The starting design was a 67-residue minibinder that laid its second and third helices across the β-strands of a putative auto-transporter adhesin head GIN domain-containing protein from Fluviicola.

Target sequence: MRSSLLFLSLFSLLVSCKKAENRKCFKFIGNQTTKEIPLGNFDRLDLREHVEFVIIQDSLDKVVLKGGENLLNFIEVEIIDGTLTIDNKNRCGFLRNAKKVVVAEIHCTRLINIRFIGTEPLSNLGTIQTDFFTFYSRDGAGDVNLNLNAVYVYAEANHGWCNFTLSGTTQSASILVKSNSYCDVSDLVVSDSIYVASETVGDIKINANNLMIKGYITQSGNILYKGTPLGVDVLMNGTGEVKAL

Starting design: SEEEKLELLKKAADALMKLLQNPDIDDDERQEAIALLFTIAQENPEFKKEVINFFKNFHFFFFFSSR

A model of the two together, with the target as the first chain:
């Protein structure tokens, strides 16, 4: 028996697999539809590119996907160790028509942490109720708008041109912004303490009414405040300034 | 026992706080440690005040963390 026949059969299988893999980039999005996915427990989010996210804190844990039926099949939704990951496996980046973006409505009973590297908007409906909340963006590009009622908030924007907007209330907040990133937390009412670590050329807006503004500046970005602070205790290791909005 | 659970949680929280004080921690490790510490504090009220005070009073881990 000649091994050539075996190699030809194996080669045909390999070619078939490559053709199926290439079909991942379909040009047709299909009809608008809705897909509801019940979930187990999670309190942390890992949010990635090419999906718009809306967070809804309520009594059930689920994701509701909205978009073209052929696009929804590429959305992976997975929970590992209490972290919900939403990942768009559609790698056809030349589809730049943003009007046909999948929207994921994330229903959660509890939320403590968001890691965001997304390219589309992130927002919530209502107000996220939690004692502790941390937000982290590295290389994220989408606009982030979150309304929350917390005791302690930690928010970080790292590397690139990340942004975020926080509103609502907290007792204390710590904010770290690096690179070219920027944020606006001037609608976040802080009742006890705020710490601002500015390592960015971008501006950081805060509400400092009846607070000491504590932190440091290492670059050219300003810390811009509304309200009447009790004072300013900011280590100046850069050219940025602490100024009234 | 509940005493044994609280002792393990105390050791975990203390280890996470020590890790966060390490200036060589990378950004992803820092974020995971903060998330775990916040989970402990949210689930166990006896640790809440300690965790809040840690973050309010010990911000040196923000300095030069992006080296």
């Amino acid at each position: 028996m000649r091994s050539s026949l075996l190699f030809l059969s194996l080669f045909s299988l390999l070619v078939s697999c490559k053709k199926a893999e290439n079909r991942k980039c379909f040009k047709f999005i299909g009809n608008q539809t809705t897909k509801e996915i019940p979930l187990g427990n999670f309190d942390r989010l890992d949010l990635r590119e090419h999906v718009e996210f809306v967070i809804i804190q309520d009594s059930l844990d689920k994701v509701v996907l909205k978009g073209g039926e052929n696009l929804l099949n590429f959305i992976e939704v997975e929970i590992i160790d209490g972290t919900l990951t939403i990942d768009n496996k559609n790698r056809c980046g030349f589809l730049r028509n943003a009007k046909k973006v999948v929207v994921a409505e994330i229903h959660c009973t509890r939320l403590i942490n968001i890691r965001f590297i997304g390219t589309e908007p992130l927002s919530n409906l209502g107000t996220i109720q939690t004692d502790f909340f941390t937000f982290y963006s590295r290389d994220g590009a989408g606009d982030v708008n979150l309304n929350l009622n917390a005791v302690y908030v930690y928010a970080e924007a790292n590397h690139g041109w990340c942004n975020f907007t926080l509103s609502g209330t907290t007792q204390s907040a710590s904010i770290l912004v690096k690179s070219n990133s920027y944020c606006d937390v001037s609608d976040l009412v802080v009742s006890d303490s705020i710490y601002v670590a500015s390592e960015t050329v971008g501006d950081i807006k805060i509400n400092a009414n009846n607070l000491m503004i504590k932190g440091y500046i290492t670059q050219s970005g300003n810390i811009l405040y509304k309200g009447t602070p009790l004072g300013v205790d900011v280590l100046m290791n850069g050219t940025g300034e602490v100024k009234a909005l | 026992s509940e005493e044994e659970k609280l002792e393990l949680l105390k050791k975990a929280a203390d280890a996470l706080m020590k890790l966060l004080q390490n200036p060589d921690i990378d950004d992803d490790e820092r974020q995971e440690a903060i998330a775990l510490l916040f989970t402990i504090a949210q689930e166990n009220p006896e640790f809440k005040k300690e965790v809040i005070n840690f973050f309010k009073n010990f911000h040196f881990f923000f300095f030069f963390s992006s080296r």

Helix 2 set D27, D28, R30 and Q31 among the target's R138, E156 and K178, and F38 among its F132, Y152 and Y154. Helix 3 ran from the target's F132 toward Y195 and Y216. All structures and binding effects described here were computed, not measured.

Trial 1, R30Q/Q42H, gave a much poorer predicted binder. Glutamine 30 could not keep arginine's salt bridge to target E156. Histidine 42 still touched target I112 but lost the hydrogen bonds to T130 and the backbone of D131 and F132. Either loss could have mattered, and the starting design remained the working design.

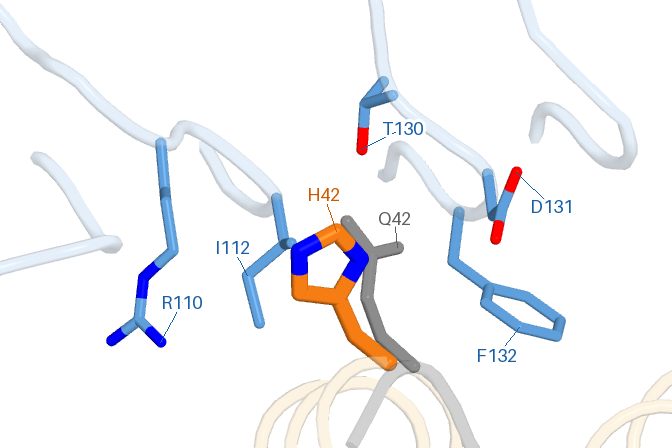
Q42H beside target I112, T130, D131 and F132, with the old side chain in gray, the new one in orange and target residues in blue. Each close-up shows one of several predicted models, with close polar atoms joined by dashes; only those that persist from model to model count as bonds in the text.

In trial 2, R30Y/I34P, predicted binding was far weaker. The salt bridge to target E156 disappeared again, and proline gave up isoleucine's contacts with target T134 and Y154. The binder shifted, pulling its D27 away from target N158 and K178. Proline lacks a backbone NH and may also have distorted helix 2.

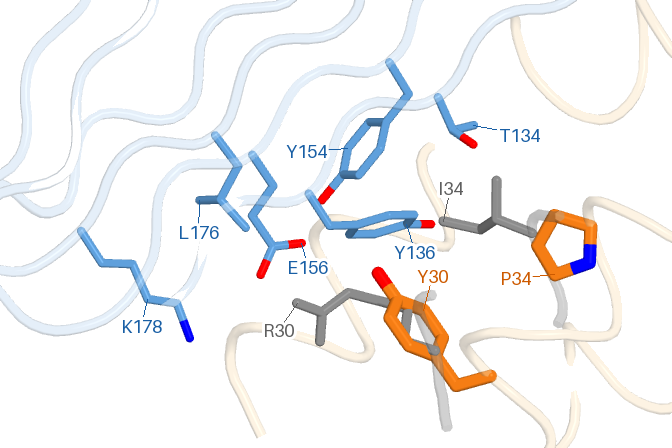
R30Y/I34P with target T134, Y154, E156 and K178.

Trial 3, F62M/F64Y, left predicted binding about the same. Methionine 62 only grazed target Y154, where phenylalanine had also reached A197 and Y216, so those contacts appeared dispensable. Neither residue at binder position 64 touched the target consistently.

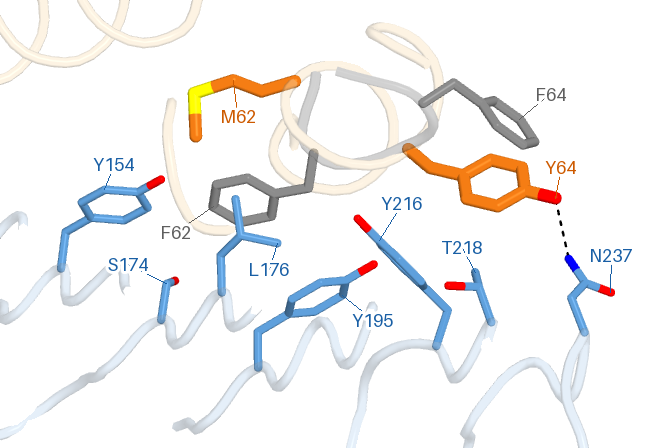
F62M/F64Y with target Y154, Y195 and Y216.

Trial 4, I52Y/F60E, was computed to be favorable and became the working design. Tyrosine 52 kept isoleucine's contacts with target F132 and V151, extended to Y152 and Q171, and hydrogen-bonded to S172 and D192. A ring tipped with a hydroxyl plausibly suited this spot, where nonpolar surface met polar groups. Position 60 had no steady contact before or after, making tyrosine the likelier contributor, though it was not tested alone.

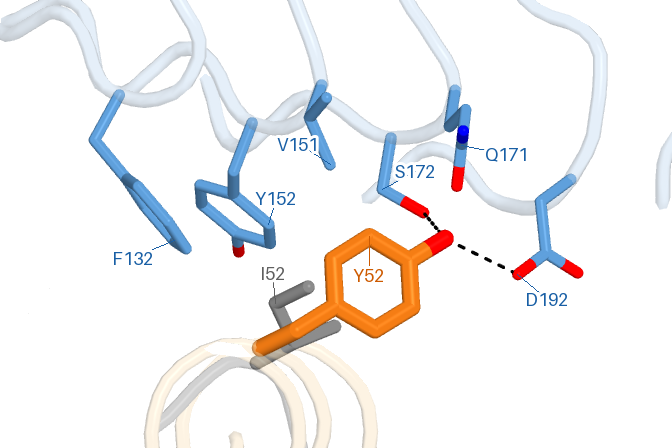
I52Y among target F132, V151, Y152, S172 and D192.

With K48M/Y52S in trial 5, the design was much less likely to bind, by the model. Serine 52 had a hydroxyl but was too short to reach tyrosine's partners, and only brushed target F132. Methionine 48 stayed against target D131 and F132 but had no charge for the salt bridge to D131.

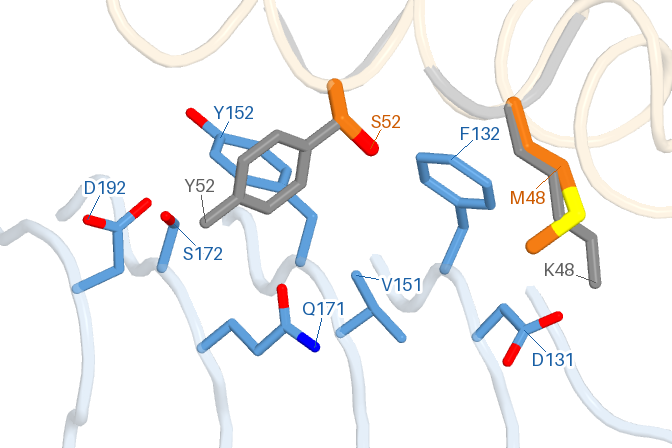
K48M/Y52S near target D131, F132, S172 and D192.

Trial 6, F38L/T39V, was predicted to be harmful. Leucine 38 retained target F132 and T134 but lost F133, Y152 and Y154, suggesting that it underfilled the space the ring had occupied. Valine 39 gained a firmer contact with target I112, which evidently did not compensate.

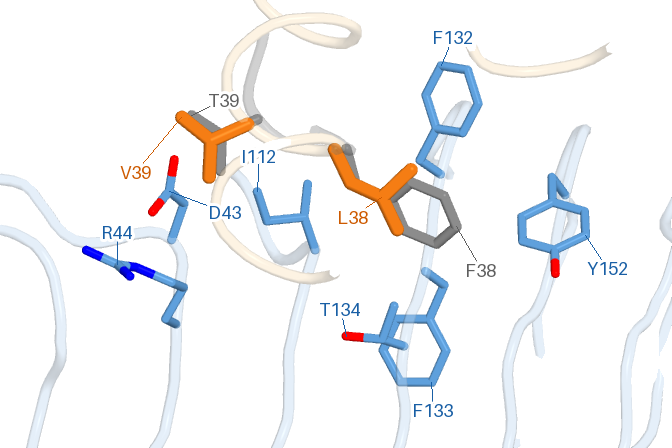
F38L/T39V with target I112, F132, T134 and Y152.

Trial 7, Q42N/F55M, produced a better predicted binder, and both mutations joined the working design. The shorter asparagine 42 let go of target T130 and D131 but lay against I112 and F132, keeping the hydrogen bond to the F132 backbone. Methionine 55 met target Y152 just as phenylalanine had. Elsewhere, binder T39 settled against target I112 and binder H59 hydrogen-bonded to target S174, so the gain may have come from a small overall adjustment.

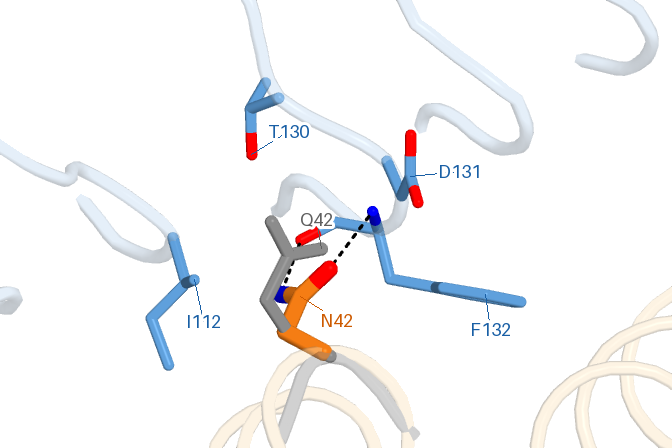
Q42N beside target I112, T130, D131 and F132.

D27E/F62L, in trial 8, was computed to be neutral. The longer glutamate 27 added a hydrogen bond to target Y136 and a salt bridge to R138, but binder D28 lost those same interactions, so this looked like an exchange. Leucine 62 left target Y154 and Y195 at no evident cost.

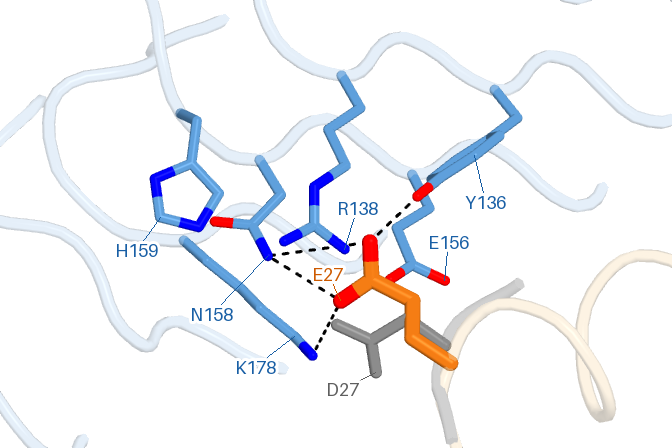
D27E with target Y136, R138, N158 and K178.

Predicted binding also held steady in trial 9, E43D/F62Y. Aspartate at binder position 43 preserved the salt bridge to target R110 and no longer sat close to the target's own D43, though easing that repulsion brought no visible benefit. Tyrosine 62 made no lasting contact.

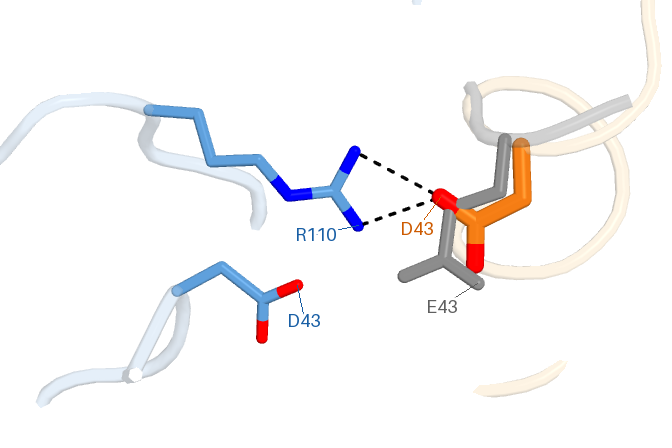
Binder E43D with target D43 and R110.

Trial 10, F38Y/Y52W, was computed to be strongly unfavorable. Tyrosine 38 lost contact with target Y152. Tryptophan 52 kept a hydrogen bond to target S172 but lost the one to D192, along with the V151 and Q171 contacts. Both residues remained aromatic, so exact shape and the placement of polar groups probably mattered at one or both sites.

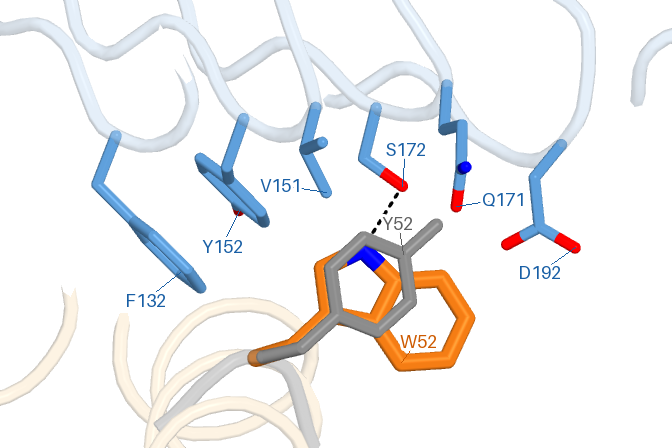
Y52W among target F132, Y152, S172 and D192.

In trial 11, K56L/F63I/R67I was predicted to be harmless but no help. Leucine 56 gave up the salt bridge to target D192, while isoleucine 63 rested on target Y195 and Y216 more firmly than phenylalanine had. The two effects may have canceled, or both been small. Position 67 only skimmed the target either way.

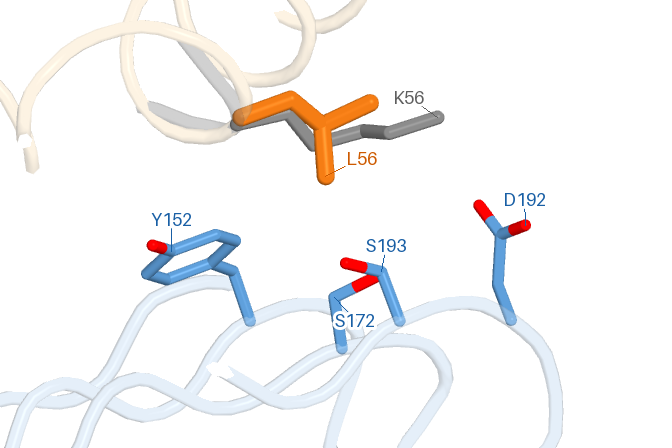
K56L near target Y152, S172, D192 and S193.

Trial 12, D27M/L36H/F38W, yielded a poorer predicted binder. Methionine 27 lay along target Y136 and N158 but forfeited the salt bridge to K178. Tryptophan 38 hydrogen-bonded to target T134 yet lost Y154, and binder Q31 lost its hold on both, perhaps displaced to accommodate the larger ring. Position 36 stayed at the margin, near target R44.

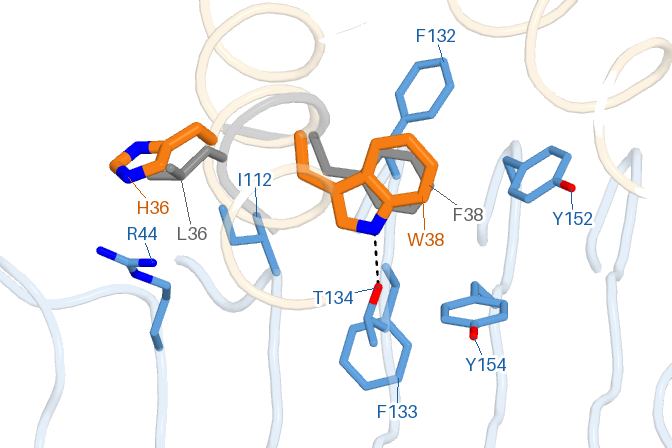
L36H/F38W with target R44, F132, T134, Y152 and Y154.

Trial 13, A35V/K56E, made little difference to predicted binding. Valine 35 added target R44 to alanine's contact with N113. Glutamate 56 traded the salt bridge to target D192 for hydrogen bonds to S172 and S193. That even a charge reversal was tolerated suggested the bridge contributed little.

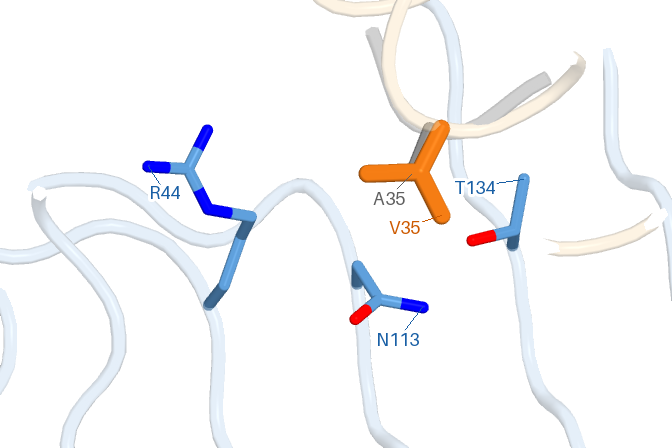
A35V beside target R44, N113 and T134.

For trial 14, R30N/Q31F/Y52I, predicted binding was weaker. Asparagine 30 kept a hydrogen bond to target Y154 but not the salt bridge to E156. Phenylalanine 31 covered target T134 through Y136 and Y154, at the price of glutamine's hydrogen bonds. Isoleucine 52 fell back to target F132 and V151. The result fitted a role for binder R30 and Y52 without separating the three mutations.

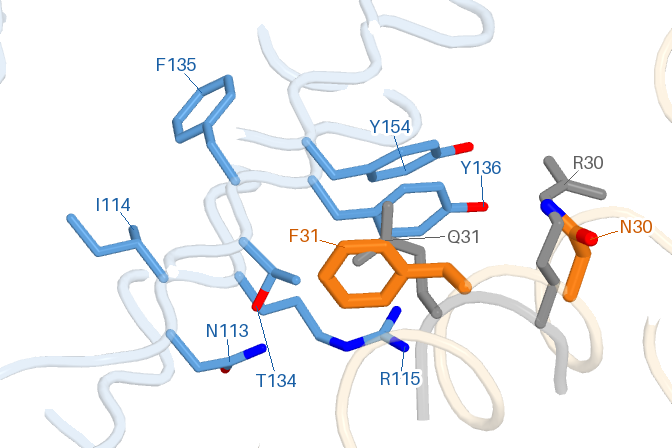
R30N/Q31F with target T134, F135, Y136 and Y154.

Trial 15, D28S/F38R/H59F, was predicted to be very harmful. Serine 28 lost the salt bridges to target R115 and R138. Arginine 38 left target Y152 and Y154 and brought its positive charge near R44, a likely repulsion. Phenylalanine 59 spread over more of the target, including L176 and A197, but any benefit was hidden.

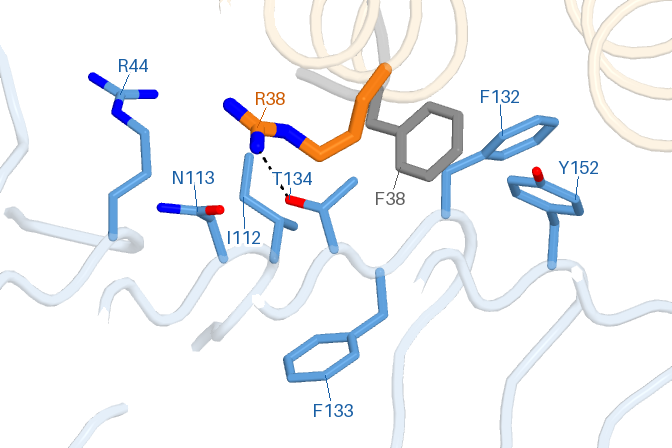
F38R with target R44, I112, F132, T134 and Y152.

After E32D/F62W/S66Q in trial 16, the design was about as likely to bind, by the model. Aspartate 32 switched its salt bridge from target R44 to R115, tryptophan 62 merely brushed target Y216, and position 66 stayed out of steady contact. Binder Q31 lost its hydrogen bonds to target T134 and E156 with no apparent penalty.

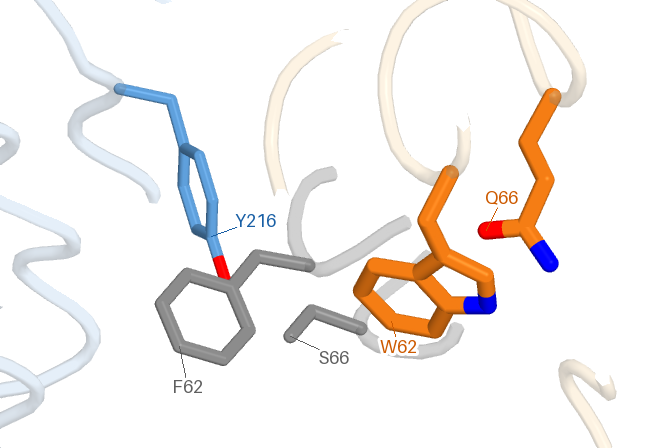
F62W/S66Q near target Y216, with the old binder superimposed on the new pose.

Trial 17, R30Y/N42Q/K48F, left the design a far poorer predicted binder. Tyrosine 30 leaned on target Y154 and phenylalanine 48 on D131, F132 and V151, but these contacts replaced the salt bridges to E156 and D131. Glutamine 42 regained its original hydrogen bonds, while binder D28 lost target Y136 and R138. The added aromatic surface apparently could not substitute for the charge pairs.

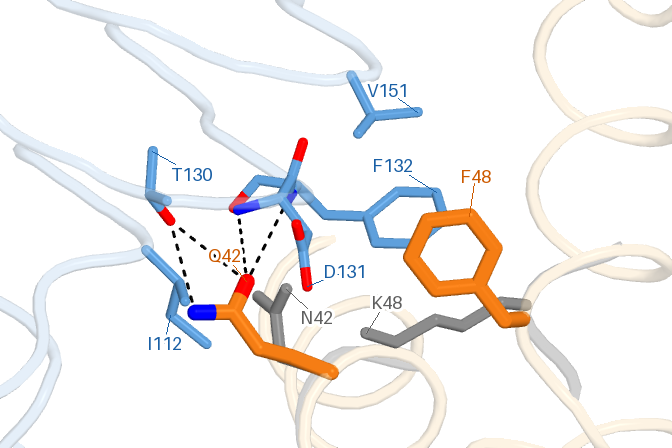
N42Q/K48F with target I112, T130, D131, F132 and V151.

In trial 18, Q31L/H59M/F63I, predicted binding was stronger, and all three mutations were carried forward. Leucine 31 gave up glutamine's hydrogen bonds and lay against target Y136, Y154 and E156. Methionine 59 stayed on target S174 and Y195 without histidine's hydrogen bond. Isoleucine 63 nestled among target Y195, K214, G215, Y216 and L235. Aliphatic side chains plausibly suited these tyrosine-rich surfaces, but F63I had also been part of the neutral trial 11, and no single mutation could be credited.

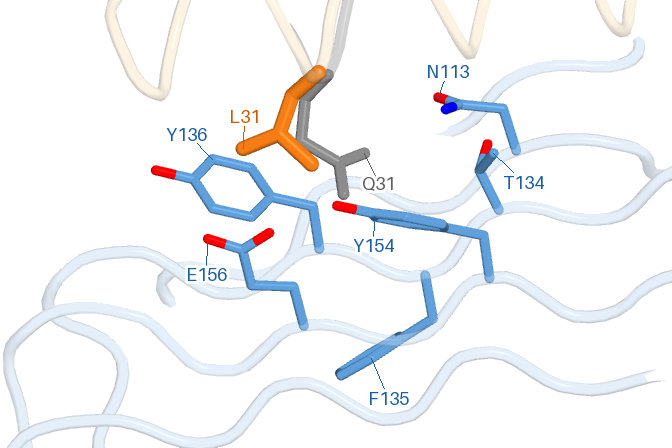
Q31L with target T134, Y136, Y154 and E156.

The best design overall combined I52Y/F60E, Q42N/F55M and Q31L/H59M/F63I. It was a far better predicted binder than the start, with a confidently modelled interface in which binder E60 now formed a salt bridge to target K214.

Final design: SEEEKLELLKKAADALMKLLQNPDIDDDERLEAIALLFTIANENPEFKKEVYNFMKNFMEFFIFSSR

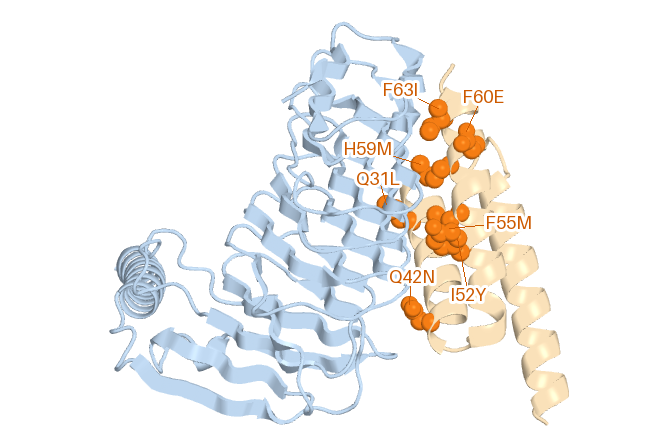
The final complex, with the target in pale blue, the binder in pale orange and side chains that differ from the start as orange spheres.

Taken together, the predictions favored a binder that covered the target's exposed aromatic residues and paired with the charges around them. Because mutations came in groups, each preference was an inference. At the center, they favored phenylalanine at binder position 38, against target F132, Y152 and Y154, and tyrosine at 52, reaching target S172 and D192. Around these, the best design used asparagine at 42 to bond with the target's F132 backbone, and aliphatic residues at 31, 55, 59 and 63 to cover its tyrosines. Binder R30 and K48, opposite target E156 and D131, also seemed worth keeping, as did acidic residues at 27 and 28 facing target K178 and R138.

The predictions argued against smaller, larger or charged replacements for binder F38, against swapping out Y52 or removing the charge at 30 or 48, and probably against proline within helix 2. Binder positions 56 and 62 tolerated varied side chains, and the conservative changes tried at 32, 35 and 43 made little predicted difference.